The site considered here, on the Sm-like protein LSm1 from Fagales, poses a problem of mixed charge. Its strands set acidic and basic side chains close together, a neighbouring helical stretch is rich in glutamate, and only a few nonpolar groups lie among them. A binder must complement this surface while paying the cost of removing water from it.

Target sequence: MSWAGSADMYLCTSLANYLDKKVLLQLRDGRMLIGVLRSFDQFANAVLQGAYERIIVGNLYCDMRLGLYVVRGENILLTGELDLESEEVLPQHMTRVSEPEIKRAQKAEKEAAVLQRSIRKRFDFLDLE

Starting antibody Fv: VH: EVQLQQSGAELVKAGASVKLSCPASGLNFTKSIMHWVKQRPEQGLEWIGRIVPSKGSTKFDPKFQGKATITADTSSNTAYLQLSSLTSEDTAVYYCARSRHGGMDYWGQGTTLTVSS VL: DIQMTQSSSSFSVSLGDRVTITCKATEDIEWRVAWYQQKPGSAPRLLISGVDDLQTGVPSRFSGSGSGKDYTLSITSLQTEDVATYYCQQYLSVPRTFGGGTKLEIK

Predicted starting complex, target first:
Amino acid sequence: MSWAGSADMYLCTSLANYLDKKVLLQLRDGRMLIGVLRSFDQFANAVLQGAYERIIVGNLYCDMRLGLYVVRGENILLTGELDLESEEVLPQHMTRVSEPEIKRAQKAEKEAAVLQRSIRKRFDFLDLE
Amino acid sequence: EVQLQQSGAELVKAGASVKLSCPASGLNFTKSIMHWVKQRPEQGLEWIGRIVPSKGSTKFDPKFQGKATITADTSSNTAYLQLSSLTSEDTAVYYCARSRHGGMDYWGQGTTLTVSS
Amino acid sequence: DIQMTQSSSSFSVSLGDRVTITCKATEDIEWRVAWYQQKPGSAPRLLISGVDDLQTGVPSRFSGSGSGKDYTLSITSLQTEDVATYYCQQYLSVPRTFGGGTKLEIK
């Protein structure tokens, strides 16, 4: 956006429509937060009640409870209202796992991605014909 | 004020069917999940099933599959429970209740069903 | 299906007591527990959702705690109006099963 005041104004207008609703917030760092929007300020910093982070790795997921949580407005990419059935009925092939299991899966996924990029950089550097 | 005004007590013969109603007021019916709960005399609570009125989708405890039918009418903001092939085991108080994303925060007063032989 | 067990069906209590009611799930229910109070002749009343989220109008002497499969409802300084039957319920998945109930009785 060309100026920060305009971005904050549009986000605040959107957040007002979600007051006292259970929302999904997609953050810039990739996190997905779910909770009831209780308040926000002029910078679109938001307070979620009963918040949790949903971590998805492949077909695995884990919900990590945060409780009362403050989200900085600058980190919010997307806001949506959570569907009523989505808490009871997950997409097919999703498997609920423990926090240690999802953390291990996240680490393995990151390490695999780093290795893949490292191999590509070696080939790029060689400039094969 | 939120109210779930359940239909009045019913006395019904074994083998018959009954349809209980739960008109709701003071809440957003299409943004709610409507539940039915059974309680036999001096017994605990049994969850029967629920409906999402905006979609008409239902889920039931397996024990009530084939016994219970749950419907909703969004024009009248009313949930219904139909029980078929009634037996003495169906004699109970039946509650309707509302939830959204947690526990059932509003309950009807209950409808007493008595099944006579 | 997830079953909920309340180990005590009743407690004899005195006014002013601290009372702790426990509930155990057969699977990890990830804080998705609700607690209800029911007095004779009345519908249940929601006290707590989400393990520790007290509902509007519920006295602060009620509190909830727990994680995983094990959850508790606590009442500090028991009052006369707290004499009732208490149920836990999981709402992680359907069917949304209740515990068997714990009845509080005055000594």

All structures and binding outcomes described here are computational predictions, not measurements. The prefixes H: and L: mark the binder's heavy and light chains, and unprefixed residues belong to the target. Numbering is sequential along each chain. Each trial modifies the working design, the best so far, and is compared with it.

## Trial 1: H:V52Y

In CDR-H2, H:Val52 rests against Glu85. H:V52Y leaves an equally good binder in the prediction. The tyrosine contacts Leu84 and Glu85 and hydrogen-bonds to Glu88 and the Leu84 backbone. These bonds may only repay the cost of displacing water, and the valine stays.

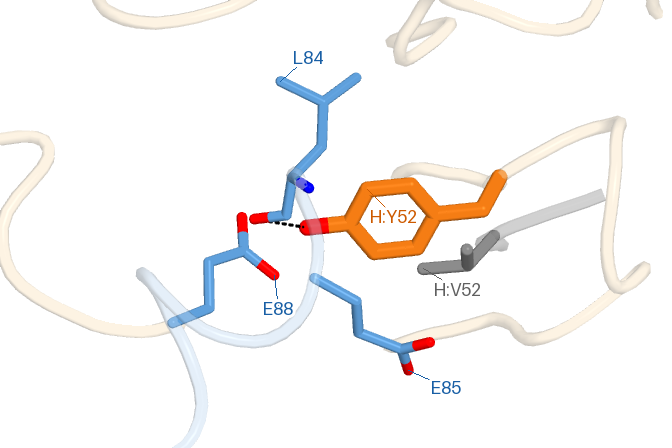
H:V52Y beside Leu84, Glu85 and Glu88, with the old side chain gray, the new one orange and target residues blue. The close-ups each come from a single predicted structure, whose polar contacts are dashed; only those that persist from model to model count as bonds in the text.

## Trial 2: H:H101W

H:His101 in CDR-H3 touches Lys22, Leu84 and Glu87, hydrogen-bonding to the last. The H:H101W variant's predicted engagement with the target remains steady. The indole lies against Lys21, Lys22, Val36 and Leu84, so broader packing plausibly offsets the lost bond. Histidine is retained.

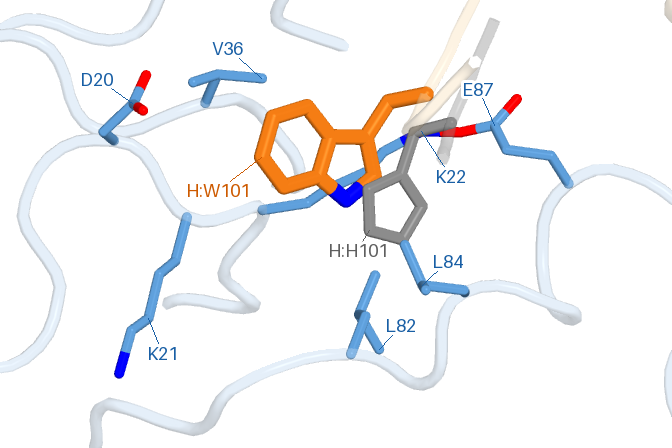
H:H101W with Lys21, Lys22, Val36, Leu84 and Glu87.

## Trial 3: H:H101R

H:H101R replaces the same ring, between Lys22, Leu84 and Glu87, with a flexible cation. Modelled binding deteriorates sharply, and the variant is discarded. No reliable complex emerges, so the cause is uncertain, but the position may prefer a ring or resist a positive charge beside Lys22.

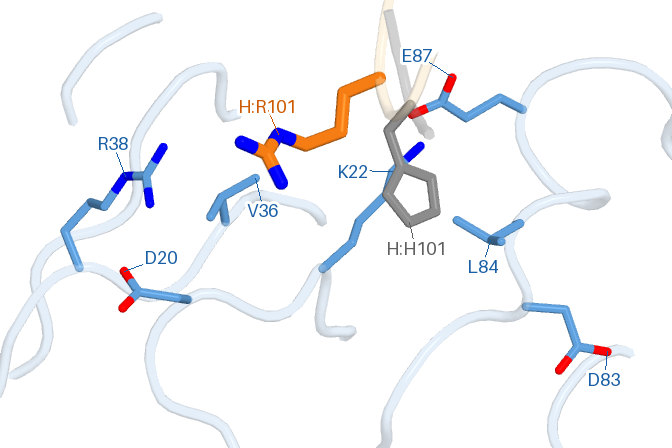
H:H101R with Lys22, Val36, Leu84 and Glu87.

## Trial 4: H:H101R and L:D53N

H:H101R now accompanies L:D53N, which neutralizes a CDR-L2 aspartate grazing Gln49, Gly50 and Arg65. This binder is expected to bind far less avidly than the working design. Its placement is again unresolved. Since the arginine alone has this effect, little can be learned about the asparagine, and neither is kept.

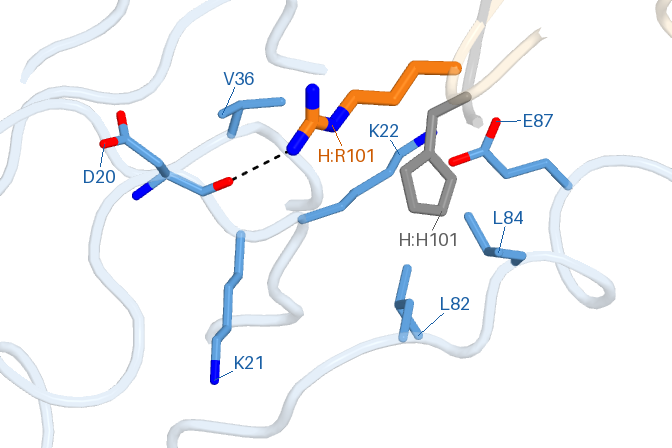
H:H101R in the paired variant, with Lys22, Val36, Leu84 and Glu87.

## Trial 5: H:I33V, H:K55R and L:L92G

H:Ile33 in CDR-H1 touches Leu84, H:Lys55 in CDR-H2 pairs with Asp83 and Glu85, and L:Leu92 in CDR-L3 lies against Arg96. With H:I33V, H:K55R and L:L92G, the modelled association seems to hold.

Valine still reaches Leu84, arginine pairs only with Asp83, and glycine makes only glancing contact. Elsewhere, L:Asp28 gains a salt bridge to Arg96 while H:Arg50 loses its bridge to Glu85 and L:Arg32 its bridge to Asp63. Gains and losses may balance, and the working design stands.

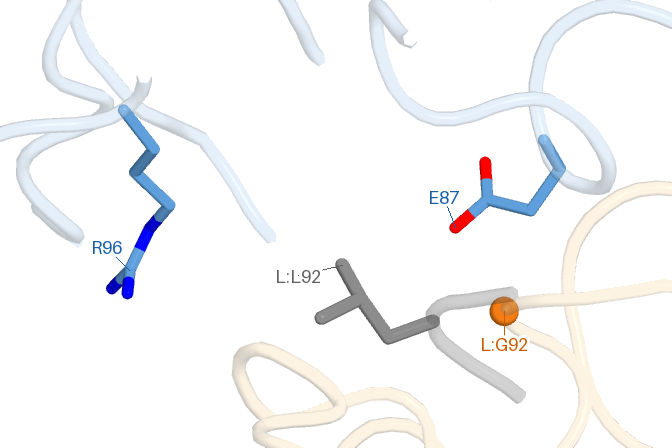
L:L92G with the target's Glu87 and Arg96.

## Trial 6: L:W31N

L:Trp31 in CDR-L1 spreads across Tyr52, Asp63 and Arg65. L:W31N leaves a far weaker predicted binder, so tryptophan stays. The variant cannot be placed reliably on the target. A small amide probably cannot replace the broad face that an indole offers to tyrosine and arginine.

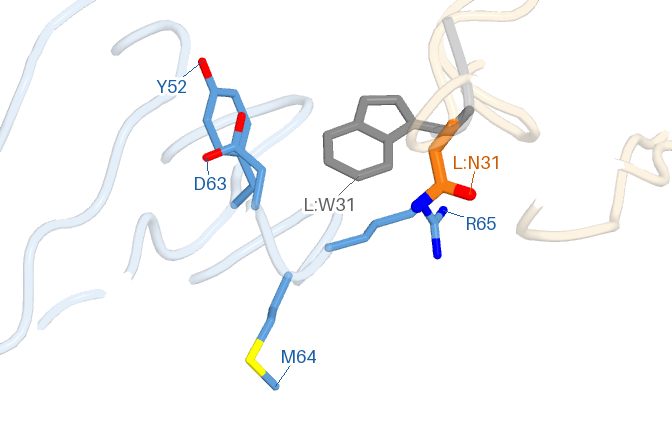
L:W31N with Tyr52, Asp63 and Arg65.

## Trial 7: H:I33P, H:S57W and L:L92S

H:I33P and L:L92S alter the contacts with Leu84 and Arg96, while H:S57W replaces a CDR-H2 serine hydrogen-bonded to Glu85. The variant's computed engagement remains steady, and it is not adopted.

Proline touches Leu84 and Glu88, tryptophan meets Val89, and the new serine hydrogen-bonds to Arg96. H:Lys31 trades Glu81 for Asp83 and Glu85, as H:Lys55 loses Asp83 and H:Arg50 loses Glu85. The acidic stretch appears to accept alternative partners.

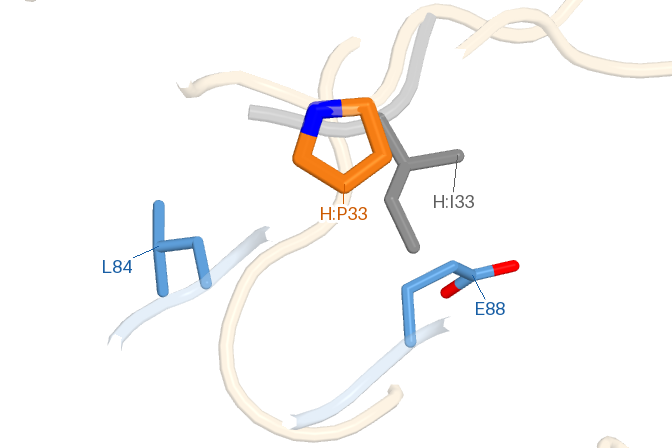
H:I33P with Leu84 and Glu88, the old binder laid onto the new pose.

## Trial 8: H:K31I, H:R100L and L:V94Y

H:Lys31 in CDR-H1 forms a salt bridge with Glu81, H:Arg100 in CDR-H3 brushes Leu84, and L:Val94 in CDR-L3 contacts Glu88. With H:K31I, H:R100L and L:V94Y, predicted binding deteriorates, and the set is dropped.

Isoleucine meets Lys21, leucine meets Val36, and tyrosine stays against Glu88. However, the Glu81 bridge disappears, and H:Arg50, H:Val52 and H:Lys55 all lose Glu85. This loosening may explain the decline, though no single substitution can be blamed.

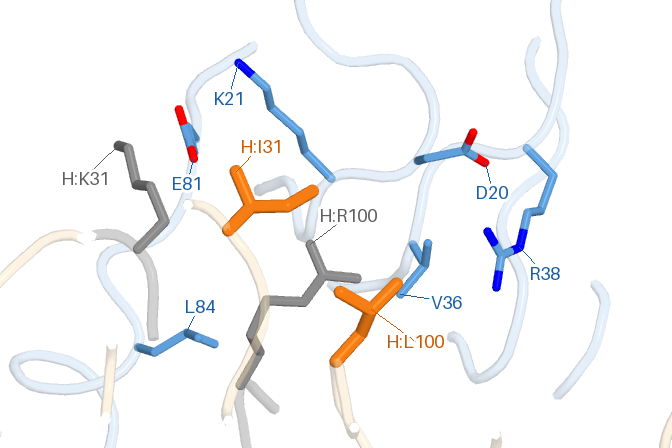
H:K31I and H:R100L with Lys21, Val36, Glu81 and Leu84.

## Trial 9: L:W31F and L:P95H

L:W31F shrinks the ring covering Tyr52, Asp63 and Arg65, and L:P95H changes a CDR-L3 proline with no persistent target contact. The variant is expected to bind as avidly as the working design, which is retained. Phenylalanine preserves the tryptophan's partners, while the histidine finds none. Set beside the asparagine result, this suggests that an aromatic face is what matters.

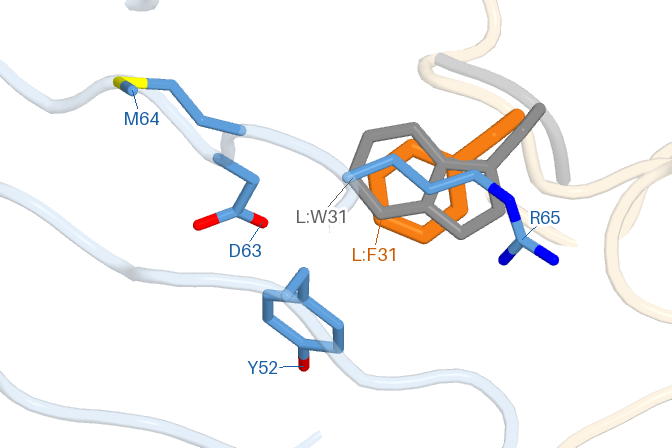
L:W31F with Tyr52, Asp63 and Arg65.

## Trial 10: H:I33L and H:R100E

H:I33L and H:R100E change residues that contact Leu84, the isoleucine closely and the arginine faintly. The modelled association seems to hold, and neither is carried forward. Both replacements reproduce the earlier contacts. Tolerance of charge reversal suggests that the positive charge of H:Arg100 contributes little.

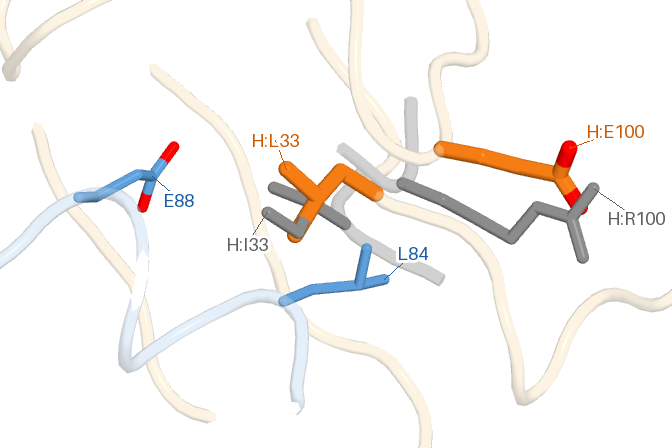
H:I33L and H:R100E with Leu84 and Glu88.

## Trial 11: H:I33V, L:L92M and L:V94I

H:I33V, L:L92M and L:V94I exchange the nonpolar residues facing Leu84, Arg96 and Glu88, respectively. They leave an equally good predicted binder, and the working design is unchanged. Each keeps its partner, which suggests that these contacts do not demand an exact shape.

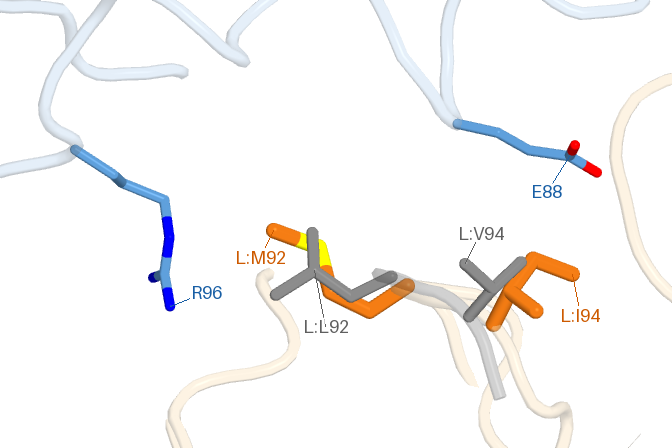
L:L92M and L:V94I with the target's Glu88 and Arg96.

## Trial 12: L:E30T

L:Glu30 in CDR-L1 lies against Arg96 and forms a salt bridge with it, but also approaches the like charge of Asp63. The L:E30T variant's predicted engagement intensifies, and it becomes the working design. Threonine only skims Arg96. Relief of the repulsion with Asp63 probably outweighs the lost salt bridge.

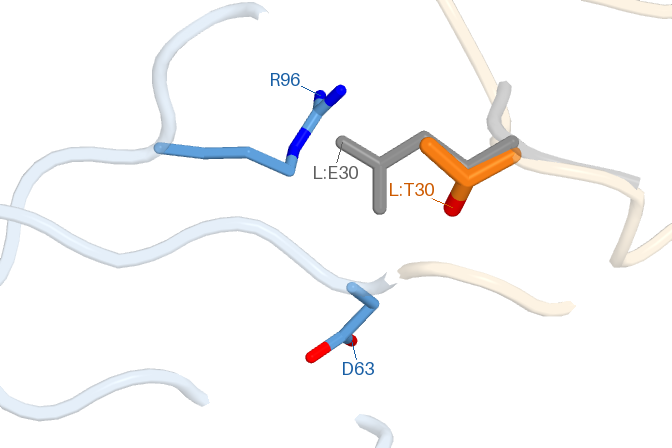
L:E30T with the target's Asp63 and Arg96.

## Trial 13: H:H101L, L:D28Q and L:R96G

H:His101 now contacts Lys22 and Leu84, L:Asp28 in CDR-L1 makes a backbone hydrogen bond with the target's Arg96, and L:Arg96 in CDR-L3 pairs with Glu88. With H:H101L, L:D28Q and L:R96G, computed binding deteriorates sharply, and all are rejected.

Leucine reaches only Val36, the glutamine and glycine have no lasting partners, and L:Trp31 loses Asp63. Removal of the ring and of the Glu88 salt bridge are both plausible causes, which this trial cannot separate.

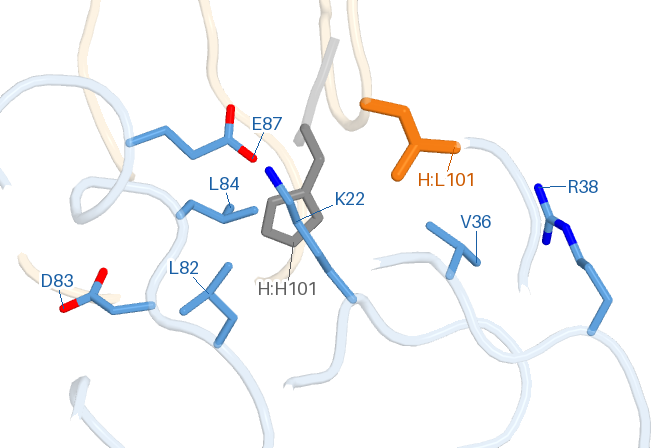
H:H101L with Lys22, Val36, Leu84 and Glu87.

## Trial 14: H:K31N, H:R100L and L:V94L

H:Lys31 pairs with Glu81 but sits near the like charge of Lys21, H:Arg100 grazes Asp20 and Leu84, and L:Val94 touches Glu88. The binder with H:K31N, H:R100L and L:V94L is expected to bind more avidly, and it becomes the working design.

Asparagine rests against Lys21 and hydrogen-bonds to the Asp20 backbone. H:Leu100 contacts Val36 and Leu84, H:His101 shifts from Leu84 to Val36, and L:Leu94 keeps Glu88. Reduced repulsion and better nonpolar burial may both help. The credit belongs to the set, particularly as H:R100L also appears in the weaker variant of trial 8.

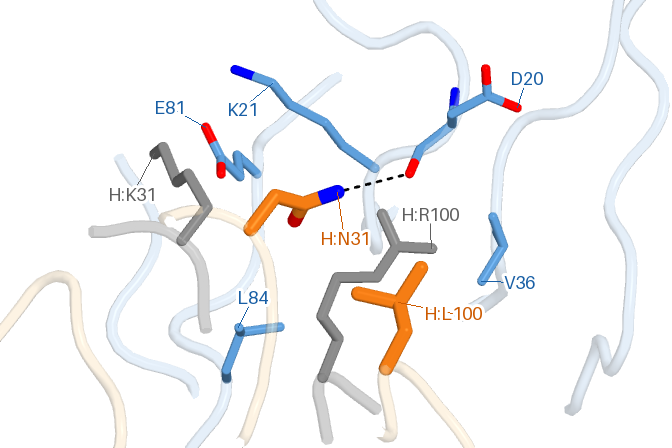
H:K31N and H:R100L with Asp20, Lys21, Val36, Glu81 and Leu84.

## Trial 15: L:D28Q, L:G50Y and L:L94R

L:Asp28 now only brushes Arg96, L:Gly50 in CDR-L2 lightly touches Arg65, and L:Leu94 lies against Glu88. With L:D28Q, L:G50Y and L:L94R, the modelled association seems to deteriorate, and the set is discarded.

Tyrosine makes a backbone hydrogen bond with Arg65 and arginine adds a salt bridge to Glu88, while glutamine has no stable partner and L:Arg32 loses packing against Asp63. These contacts do not clearly explain the decline.

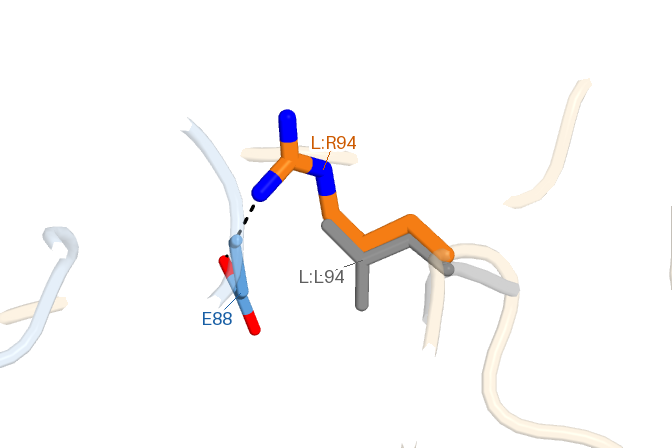
L:L94R with Glu88.

## Trial 16: L:G50R and L:V51I

In CDR-L2, L:Gly50 makes only slight contact with Arg65, and L:Val51 has no regular partner. L:G50R and L:V51I leave a stronger predicted binder, and both enter the working design.

The arginine lies against the target's Gly50 and makes a backbone hydrogen bond with Arg65, while isoleucine meets Arg65. Closer coverage of this strand probably helps. The hydrogen bond is no guarantee of improvement, since the weaker variant of trial 15 also has it.

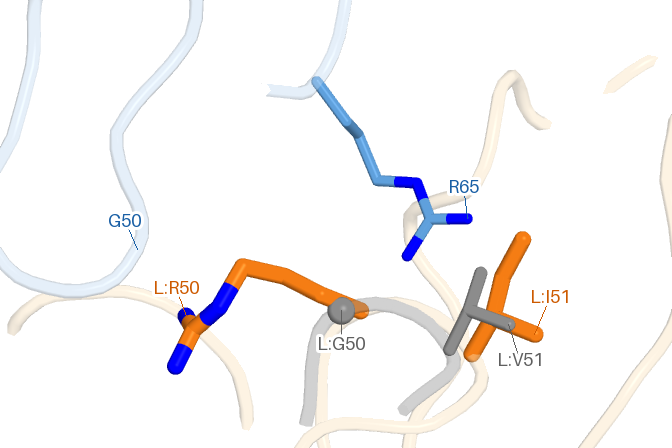
L:G50R and L:V51I with the target's Gly50 and Arg65.

## Trial 17: L:I51T

L:I51T puts a smaller, polar side chain in place of the isoleucine against Arg65. The variant's predicted engagement fades, so isoleucine stays. Threonine hardly reaches Arg65. Further away, H:Leu100 loses Val36, and H:Asn31 and H:His101 lose their bonds to the target backbone. Nonpolar bulk here may therefore steady the whole pose.

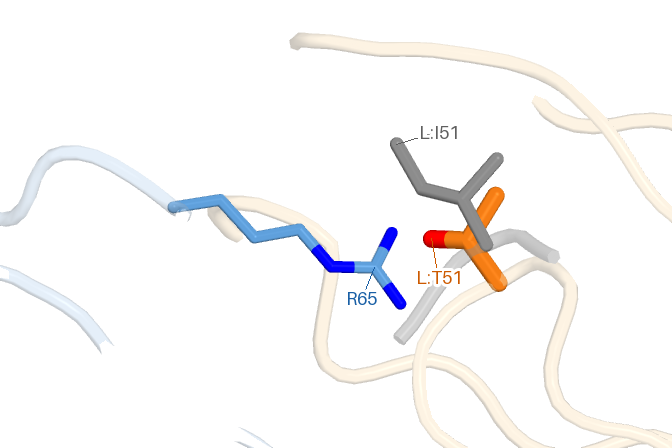
L:I51T with Arg65.

## The resulting interface

The best design is that of trial 16, carrying H:K31N, H:R100L, L:E30T, L:G50R, L:V51I and L:V94L. It is predicted to bind far better than the starting antibody, with a confidently modelled interface.

Final sequence: VH: EVQLQQSGAELVKAGASVKLSCPASGLNFTNSIMHWVKQRPEQGLEWIGRIVPSKGSTKFDPKFQGKATITADTSSNTAYLQLSSLTSEDTAVYYCARSLHGGMDYWGQGTTLTVSS VL: DIQMTQSSSSFSVSLGDRVTITCKATEDITWRVAWYQQKPGSAPRLLISRIDDLQTGVPSRFSGSGSGKDYTLSITSLQTEDVATYYCQQYLSLPRTFGGGTKLEIK

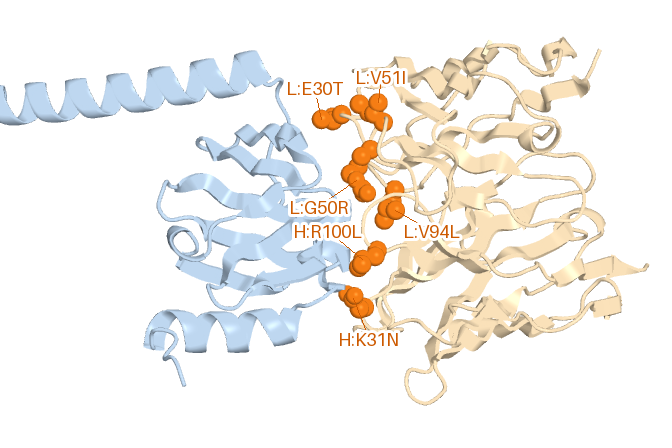
The final complex, with the target pale blue, the binder pale orange and side chains that differ from the start as orange spheres.

The predictions favor an aromatic residue at L:31 across Tyr52, Asp63 and Arg65, supported by isoleucine at L:51 and accompanied by arginine at L:50. They favor histidine or tryptophan at H:101, near Lys22 and Val36. As a set, asparagine at H:31 beside Asp20 and Lys21, leucine at H:100 over Val36 and Leu84, and leucine at L:94 against Glu88 also do well.

Salt bridges persist from H:Arg50 and L:Arg96 to Glu88, H:Lys55 to Asp83, L:Arg32 to Asp63 and L:Asp52 to Arg65, although none is tested alone. Positions H:33, H:52 and L:92 appear permissive. The predictions disfavor arginine at H:101, asparagine at L:31, threonine at L:51 and glutamate at L:30, where a neutral threonine does better. On this crowded surface they suggest judging each charge by all its neighbours, since a salt bridge may not repay the repulsion that comes with it.